# Antibody variants against ribosomal protein uS15

The target was uS15, a protein of the small ribosomal subunit. Its site comprised a largely helical surface and the adjoining C-terminal loop, with many basic side chains among hydrophobic and polar ones.

Target sequence: MTMTKAKKKEVIEKVSAGPNDTGSSSSQVALLTERIQYLSKHLTNNPKDNSSKRGLSLLISKRKSLLSYLERTNKEEYQKLIKQLGLRK

Starting antibody Fv: VH: QVQLQESGPGLVKPSETLSLTCTVSGFTGDFRDDHWVRQAPGKGLEWLGVIFNGVLPVYNTPFTSRLTISVDTSKNQFSLKLSSVTAADTAVYYCARESIGLLDHWGQGTLVTVSS VL: EIVLTQSPDFQSVTPKEKVTITCRASQSISRLLHWYQQKPDQSPKLLIKHADVLESGIPSRFSGSGSGTDFTLTINSLEAEDAATYYCQQYSTLPFTFGQGTKLEIK

Predicted structure:
């Protein structure tokens, strides 16, 4: 699953203090969220694509691990991030 | 507030298909992972499966040949079908919504009895 | 598949007593484990998330600990309303799995 360089930058800027903040847990969650959305839309139209199913499962698991870690270690940033990404309870 | 409600027949004959629907209301997020969990009378919780983002079902191993989880996004519903049921499938069936790794919203549960 | 084994299966307890329930995973799950409480005729209720984070609205007498394969739910100074069945659940690897449950009853 490939995002353009420009799209990656846009996604990172949405959740970070600057366009060069590519390594933070929040940036990684944002990028994973975009990839998950893309694969989900793809699978709606291609429900038998097993390679994409495996890819989506891995991305979901990785995002959950990062969000668990973030909620444990930085609750304020976690709450900001889920609001910014529309992942609210 | 997110609310979930199970619906469907409370009695199913052996060898037939158990079919339940969960109606979800009050949700405002972009992502949803919807689960089915059951509990036989006097027994523990058994995770049946999930449908991630309304598109990717994953089933617990004993159920992979009998279980189907599907979504109707136009009605905010997701469904369970369990084929070839026996008395061992008698249980309270819960639907639950995962919010970012947590099963934090559960339906009230509906008892399904498999009996002749 | 990851098997969760709880101990004990059942415990008769006295109010104000400290209670410890354990959950052992068949392989490392890091801290990716939740604890639920289920009272009779009710749906399960989340108590502890991520092994050791108390859910909002849950009394502070509940706490969780552990990492890897060994996890503990502790109730400091048990109250009568804590009579319930407790389940651990892992979310490290699909399929999600629950422990078999620990039932607490008041003496």
């Amino acid at each position: 699953m490939t995002m353009t360089k420009a799209k990656k930058k846009e996604v990172i800027e949405k959740v970070s203090a600057g366009p060069n903040d590519t390594g933070s847990s929040s940036s990684q969650v944002a990028l994973l969220t975009e990839r998950i959305q893309y694969l989900s839309k793809h699978l709606t139209n291609n429900p038998k694509d097993n390679s994409s199913k495996r890819g989506l499962s891995l991305l979901i698991s990785k995002r959950k691990s990062l969000l668990s870690y973030l909620e444990r270690t930085n609750k304020e940033e976690y709450q900001k991030l889920i609001k910014q990404l529309g992942l609210r309870k | 507030q997110v609310q979930l409600q199970e619906s469907g027949p409370g009695l199913v004959k052996p060898s037939e298909t158990l079919s339940l629907t969960c109606t979800v209301s009050g949700f405002t997020g972009d992502f949803r992972d919807d689960h089915w969990v059951r509990q036989a009378p006097g027994k523990g919780l058994e995770w049946l499966g999930v449908i991630f983002n309304g598109v990717l079902p994953v089933y617990n191993t004993p159920f992979t040949s009998r279980l189907t989880i599907s979504v109707d996004t136009s009605k905010n519903q997701f469904s369970l079908k369990l084929s070839s049921v026996t008395a061992a499938d008698t249980a309270v069936y819960y639907c639950a919504r995962e919010s970012i790794g947590l099963l934090d919203h559960w339906g009230q549960g509906t008892l399904v009895t498999v009996s002749s | 598949e990851i098997v969760l084994t709880q101990s004990p299966d059942f415990q008769s307890v006295t109010p104000k007593e400290k209670v410890t329930i354990t959950c052992r995973a068949s392989q490392s799950i890091s801290r990716l484990l939740h604890w639920y409480q289920q009272k009779p005729d009710q749906s399960p209720k989340l108590l502890i998330k991520h092994a050791d984070v108390l859910e909002s609205g849950i009394p502070s007498r509940f706490s969780g600990s552990g990492s890897g394969t060994d996890f503990t739910l502790t109730i400091n100074s048990l109250e009568a309303e804590d009579a319930a069945t407790y389940y651990c659940q892992q979310y490290s690897t699909l399929p999600f799995t629950f422990g078999q449950g620990t039932k607490l009853e008041i003496k």

All structures and outcomes came from computational prediction, and none was measured. Numbering runs sequentially along each chain and follows no antibody convention.

At the start, the heavy-chain loops lay against target residues including I60, K64 and L87, while the light chain met target S68, E71 and R72. Each variant was compared with the best so far, called the working design.

## Design 1: heavy-chain F31→R and L56→I, light-chain D52→Q

After these three edits, the predicted interface was less stable. Heavy-chain F31 had rested against target T33, Q37 and L87, and heavy-chain L56 against target K53, L56 and S57. Light-chain D52 had only grazed target R72. The variant could not be placed reliably, so its contacts offered no explanation and no single edit could be blamed. The starting design was retained.

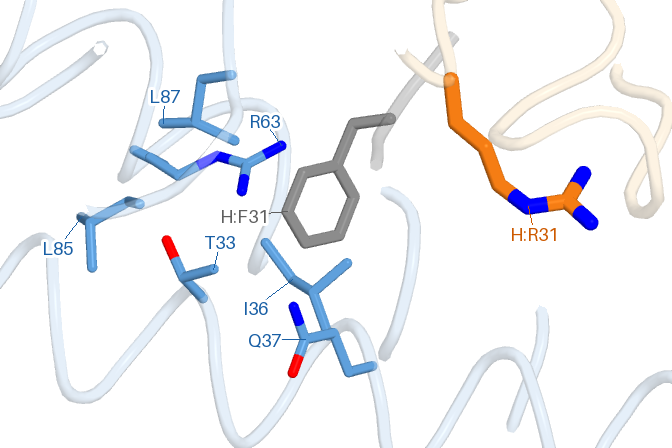
Heavy-chain F31→R, with the old side chain in gray, the new one in orange, and target T33, Q37, R63 and L87 among the residues in blue. Each close-up shows one of several predicted models, with close polar atoms joined by dashes; some don't hold up in repeat predictions, and the text doesn't count them.

## Design 2: heavy-chain N53→S

Predicted affinity with heavy-chain N53→S was essentially unaltered. The CDR-H2 asparagine had hydrogen-bonded to target S40, whereas the shorter serine only skimmed target I36 and S40. Heavy-chain F31 also lost contact with target T33, and light-chain Y91 its hydrogen bond to target S68. These interactions appeared dispensable here, but the edit was not kept.

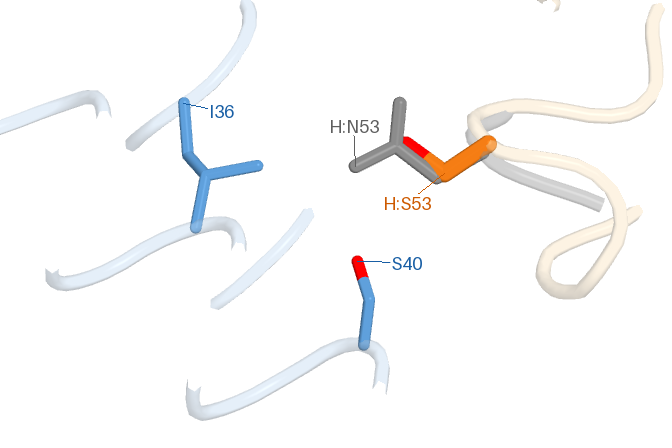
Heavy-chain N53→S beside target I36 and S40.

## Design 3: heavy-chain D30→E, N53→Q and L56→G

Relative to the working design, these edits lowered the computed affinity. Heavy-chain D30 had formed a backbone-to-backbone hydrogen bond with target G86, heavy-chain N53 had bonded to target S40, and heavy-chain L56 had covered target K53, L56 and S57. Glycine would remove that nonpolar cover, but with simultaneous edits and no dependable pose, the cause remained open. All three were discarded.

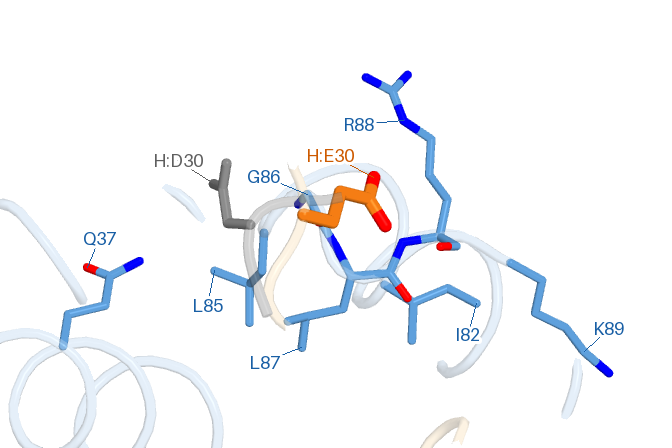
Heavy-chain D30→E, overlaid on the earlier design's pose, near target G86, L87 and R88.

## Design 4: heavy-chain S99→K

In essence, heavy-chain S99→K moved predicted binding neither way. The CDR-H3 serine had lightly touched target L87. Lysine brought a positive charge near target R88, and heavy-chain F31 lost its packing against target T33 and Q37. A flexible lysine may accommodate a like-charged neighbour, but it offered no clear benefit and was not carried forward.

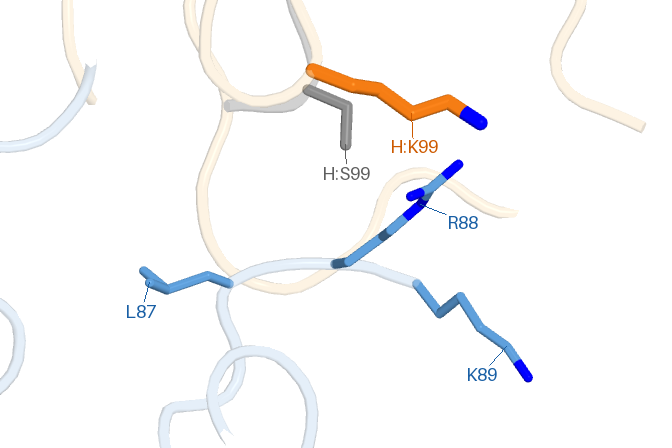
Heavy-chain S99→K with target L87, R88 and K89.

## Design 5: light-chain V53→W

The modelled interface after light-chain V53→W was less stable. The CDR-L2 valine had sat against target R72. Tryptophan may have been too bulky for that space, although the variant's placement was too uncertain to confirm this. Valine stayed.

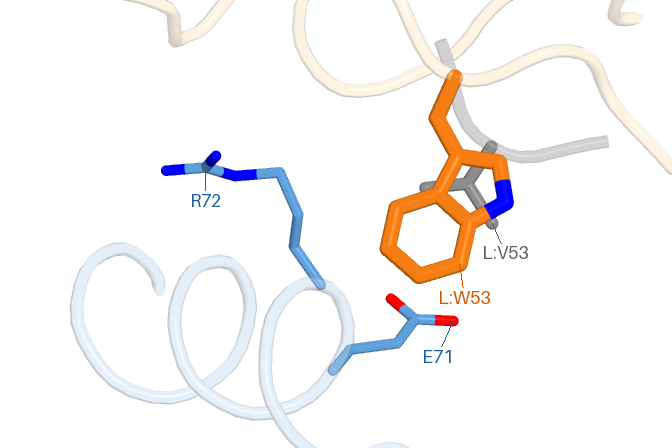
Light-chain V53→W beside target E71 and R72.

## Design 6: heavy-chain G101→S

For heavy-chain G101→S, expected affinity was about the same. The CDR-H3 glycine had scarcely reached target K64, and serine packed against it. There seemed to be room for a small side chain but little reward for adding one, and the working design stood.

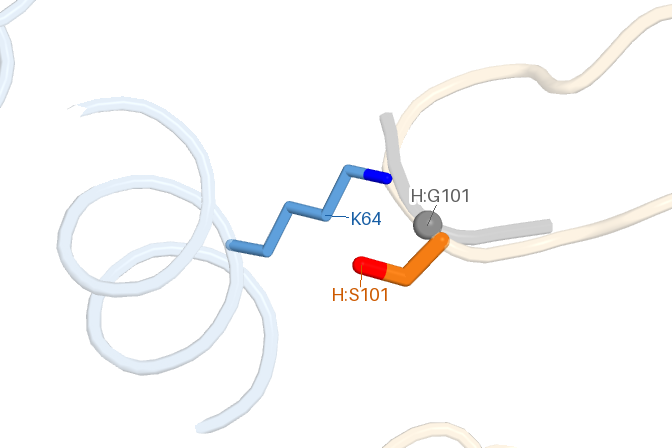
Heavy-chain G101→S next to target K64.

## Design 7: heavy-chain L102→R

Heavy-chain L102→R raised predicted affinity above that of the working design. Leucine had made only marginal contact with target E71, whereas the longer, positively charged arginine formed a salt bridge with it. Nearby in CDR-H3, heavy-chain I100 exchanged its contact with target I82 for packing against target K64, S68 and Y78. The charge pair and the repacking plausibly both contributed, and this variant became the working design.

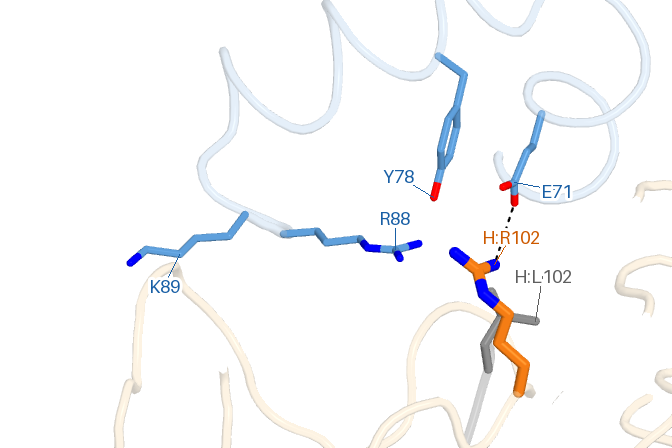
Heavy-chain L102→R with target E71, Y78, R88 and K89.

## Design 8: heavy-chain F31→S

Heavy-chain F31→S left computed binding roughly where it was. In the working design, this CDR-H1 phenylalanine lay against target T33, I36 and Q37. Serine contacted target L87 instead, and heavy-chain S99 gained packing against target R88. The aromatic ring therefore seemed unnecessary, though serine was not adopted.

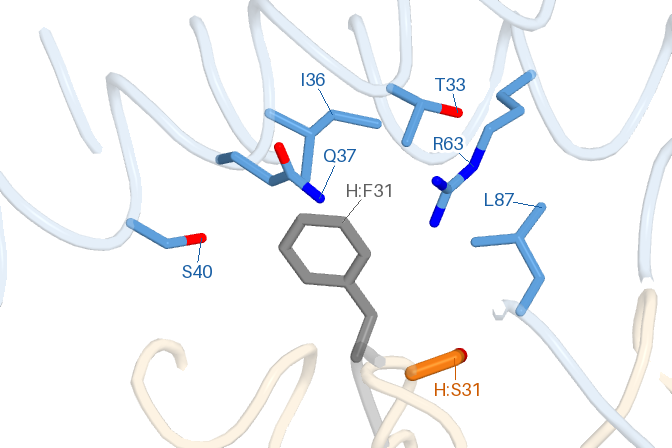
Heavy-chain F31→S among target T33, I36, Q37 and L87.

## Design 9: heavy-chain D104→A

With heavy-chain D104→A, the interface was predicted to be about as stable as before. The CDR-H3 aspartate had formed a salt bridge with target R88, and alanine made no persistent target contact. The bridge may have barely repaid the cost of drawing its charges out of water. Aspartate was retained.

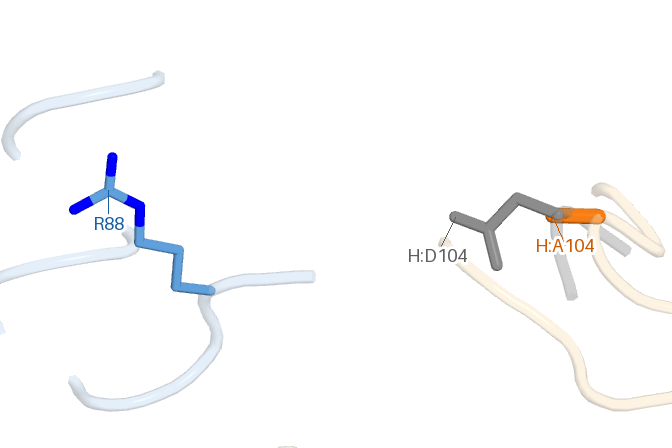
Heavy-chain D104→A near target R88.

## Design 10: light-chain R31→F

Predicted affinity with light-chain R31→F was improved. The CDR-L1 arginine had lain against target R72, placing two positive charges together. Phenylalanine kept that contact and extended it to target S68 and Y69. Light-chain H50 meanwhile traded a hydrogen bond to target S68 for a backbone hydrogen bond with target R72. Reduced repulsion and broader packing were likely contributors, and the edit entered the working design.

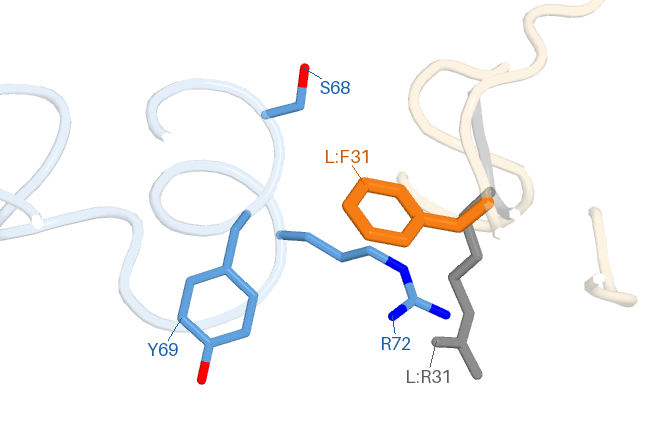
Light-chain R31→F with target S68, Y69 and R72.

## Design 11: heavy-chain F31→E

Compared with the working design, heavy-chain F31→E raised the modelled affinity. By this stage the phenylalanine packed only against target L87. Glutamate preserved that contact and added a salt bridge to target R63. Heavy-chain V55 also gained contact with target L43 and T44, and light-chain K49 no longer sat near the like-charged target K75. Because serine at heavy-chain position 31 had made little difference, the benefit probably came from the negative charge more than from removing the ring. The edit was carried forward.

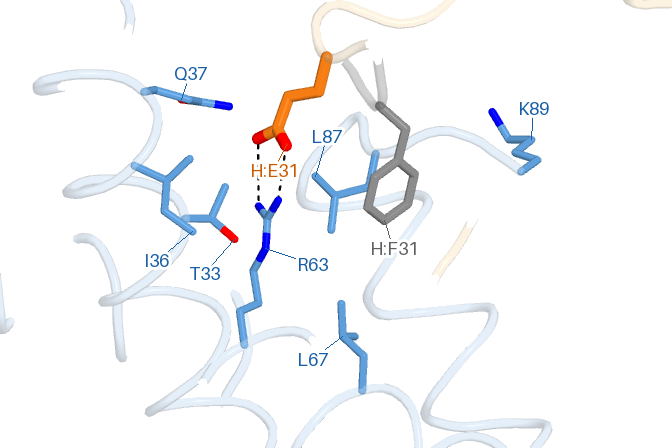
Heavy-chain F31→E among target Q37, R63, L87 and K89.

## Design 12: light-chain F96→I

Overall, light-chain F96→I pushed expected binding in neither direction. The CDR-L3 phenylalanine had just brushed target K64, and isoleucine had no consistent partner on the target. Light-chain Y91 lost both its hydrogen bond and its packing with target S68, suggesting that these CDR-L3 contacts mattered little. The edit was set aside.

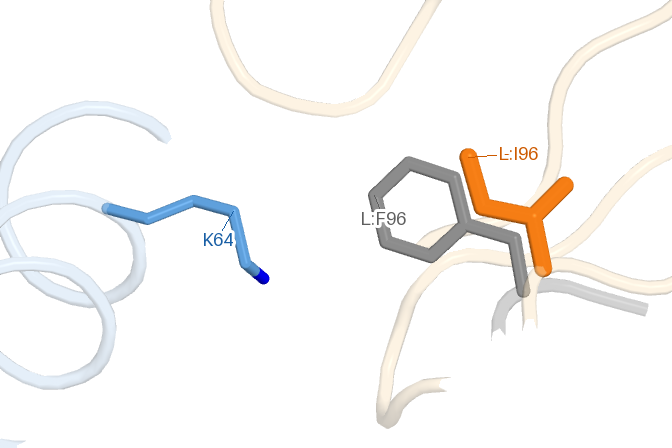
Light-chain F96→I near target K64.

## Design 13: heavy-chain G101→S

In the updated working design, heavy-chain G101→S again left the predicted interface about equally stable. Serine once more turned a glancing contact with target K64 into packing, and heavy-chain R102 gained a hydrogen bond to target Y78. However, heavy-chain S99 and D104 lost their hydrogen bond and salt bridge, respectively, with target R88, and heavy-chain I100 lost contact with target S68. Gains and losses may have cancelled. Glycine remained.

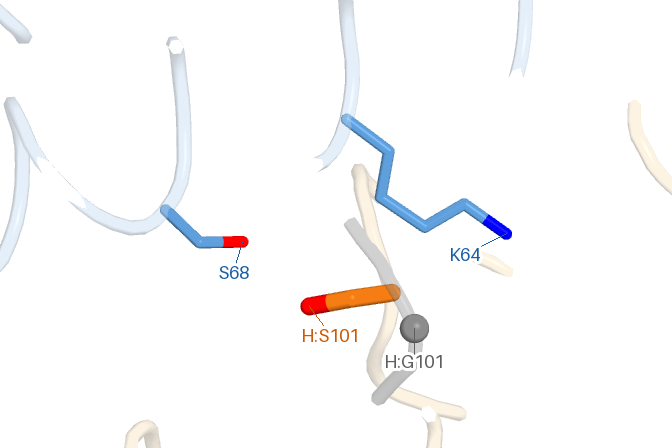
Heavy-chain G101→S beside target K64 and S68.

## Design 14: heavy-chain L56→Y and S99→G, light-chain K49→D

Computed affinity for this combination was severely compromised. Heavy-chain Y56 covered target K53, L56 and S57, as leucine had. Heavy-chain G99 lacked the serine's hydrogen bond to target R88 and only skirted target R88 and K89. In the light-chain framework, K49 had packed against target E71 and formed a salt bridge with it, whereas aspartate confronted it with another negative charge.

Light-chain H50 also lost its hydrogen bond to target E71, light-chain F31 its contact with target Y69, and heavy-chain I100 its contact with target S68. The charge reversal was a plausible cause, but no variant isolated it. None of the edits was kept.

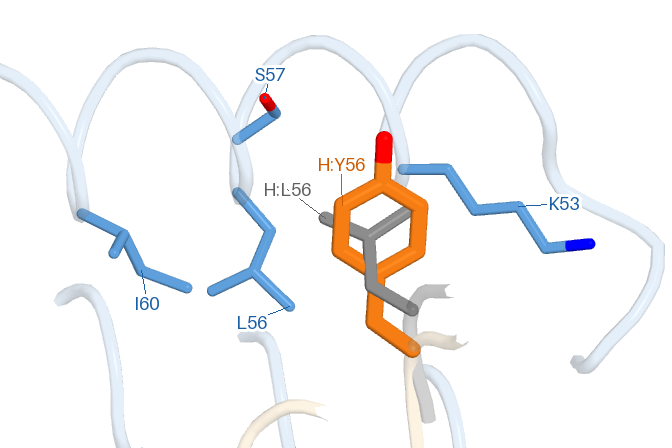
Heavy-chain L56→Y with target K53, L56, S57 and I60.

## Design 15: heavy-chain F52→Y and I100→V, light-chain F31→R

Together, these edits raised predicted affinity over the working design. Heavy-chain Y52 kept the ring contact with target I60 and added a hydrogen bond to target K64, as its hydroxyl would allow. The smaller heavy-chain V100 still met target K64, L67, S68 and Y78. Light-chain F31→R restored the starting arginine beside like-charged target R72 and gave up packing against target S68 and Y69.

Elsewhere, target K89 gained packing from heavy-chain V2 and a salt bridge from heavy-chain D33, while heavy-chain E31 hydrogen-bonded to target Q37. Target R88 lost its links to heavy-chain S99 and D104, and target R72 its backbone hydrogen bond with light-chain H50. No single edit could be credited, and the arginine may have been a cost that the others outweighed. All three were carried forward.

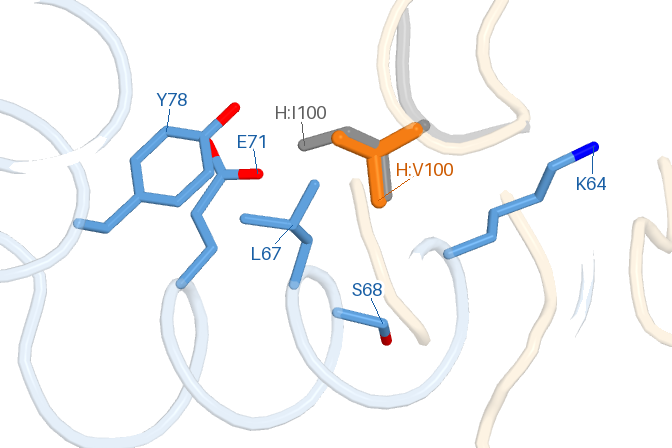
Heavy-chain I100→V among target K64, L67, S68 and Y78.

## The resulting antibody

Design 15 was the best overall and was predicted to bind far better than the start. It differed from the start by heavy-chain F31→E, F52→Y, I100→V and L102→R, and its interface was modelled with confidence.

Final sequence: VH: QVQLQESGPGLVKPSETLSLTCTVSGFTGDERDDHWVRQAPGKGLEWLGVIYNGVLPVYNTPFTSRLTISVDTSKNQFSLKLSSVTAADTAVYYCARESVGRLDHWGQGTLVTVSS VL: EIVLTQSPDFQSVTPKEKVTITCRASQSISRLLHWYQQKPDQSPKLLIKHADVLESGIPSRFSGSGSGTDFTLTINSLEAEDAATYYCQQYSTLPFTFGQGTKLEIK

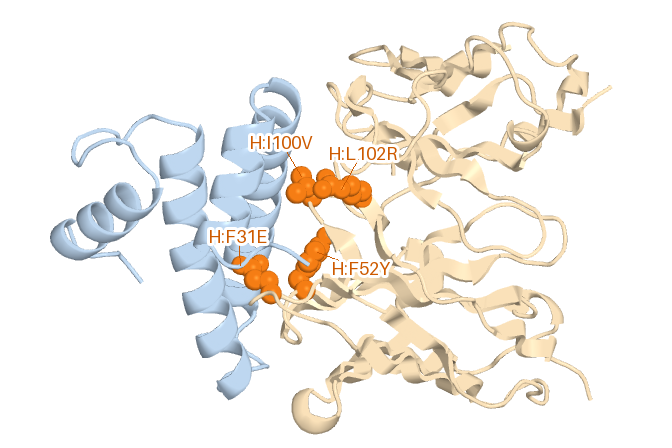
The whole final complex, with the target in pale blue, the antibody in pale orange and side chains that differ from the start as orange spheres.

## What this target wants from a binder

The predictions favored charges matched to their local partners: acidic heavy-chain E31, E98 and D33 opposite target R63, K64 and K89, respectively, and basic heavy-chain R102 and light-chain K49 around target E71. Heavy-chain E31 and R102 had the direct support of single edits. Salt bridges were not all equal, since the one to target R88 could be lost at little predicted cost.

The favored packing came from an aliphatic side chain at heavy-chain 100 against target L67 and Y78, an aromatic ring at heavy-chain 52 over target I60, and nonpolar heavy-chain V55 and L56 along the helices. Light-chain H50 supplied hydrogen bonds to target S68 and E71. At light-chain 31, phenylalanine was preferred when tested alone, although the best design carried arginine.

The predictions argued against tryptophan at light-chain 53. Less certainly, because the evidence came from combined edits, they also disfavored an acid at light-chain 49, arginine at heavy-chain 31 and replacing heavy-chain L56.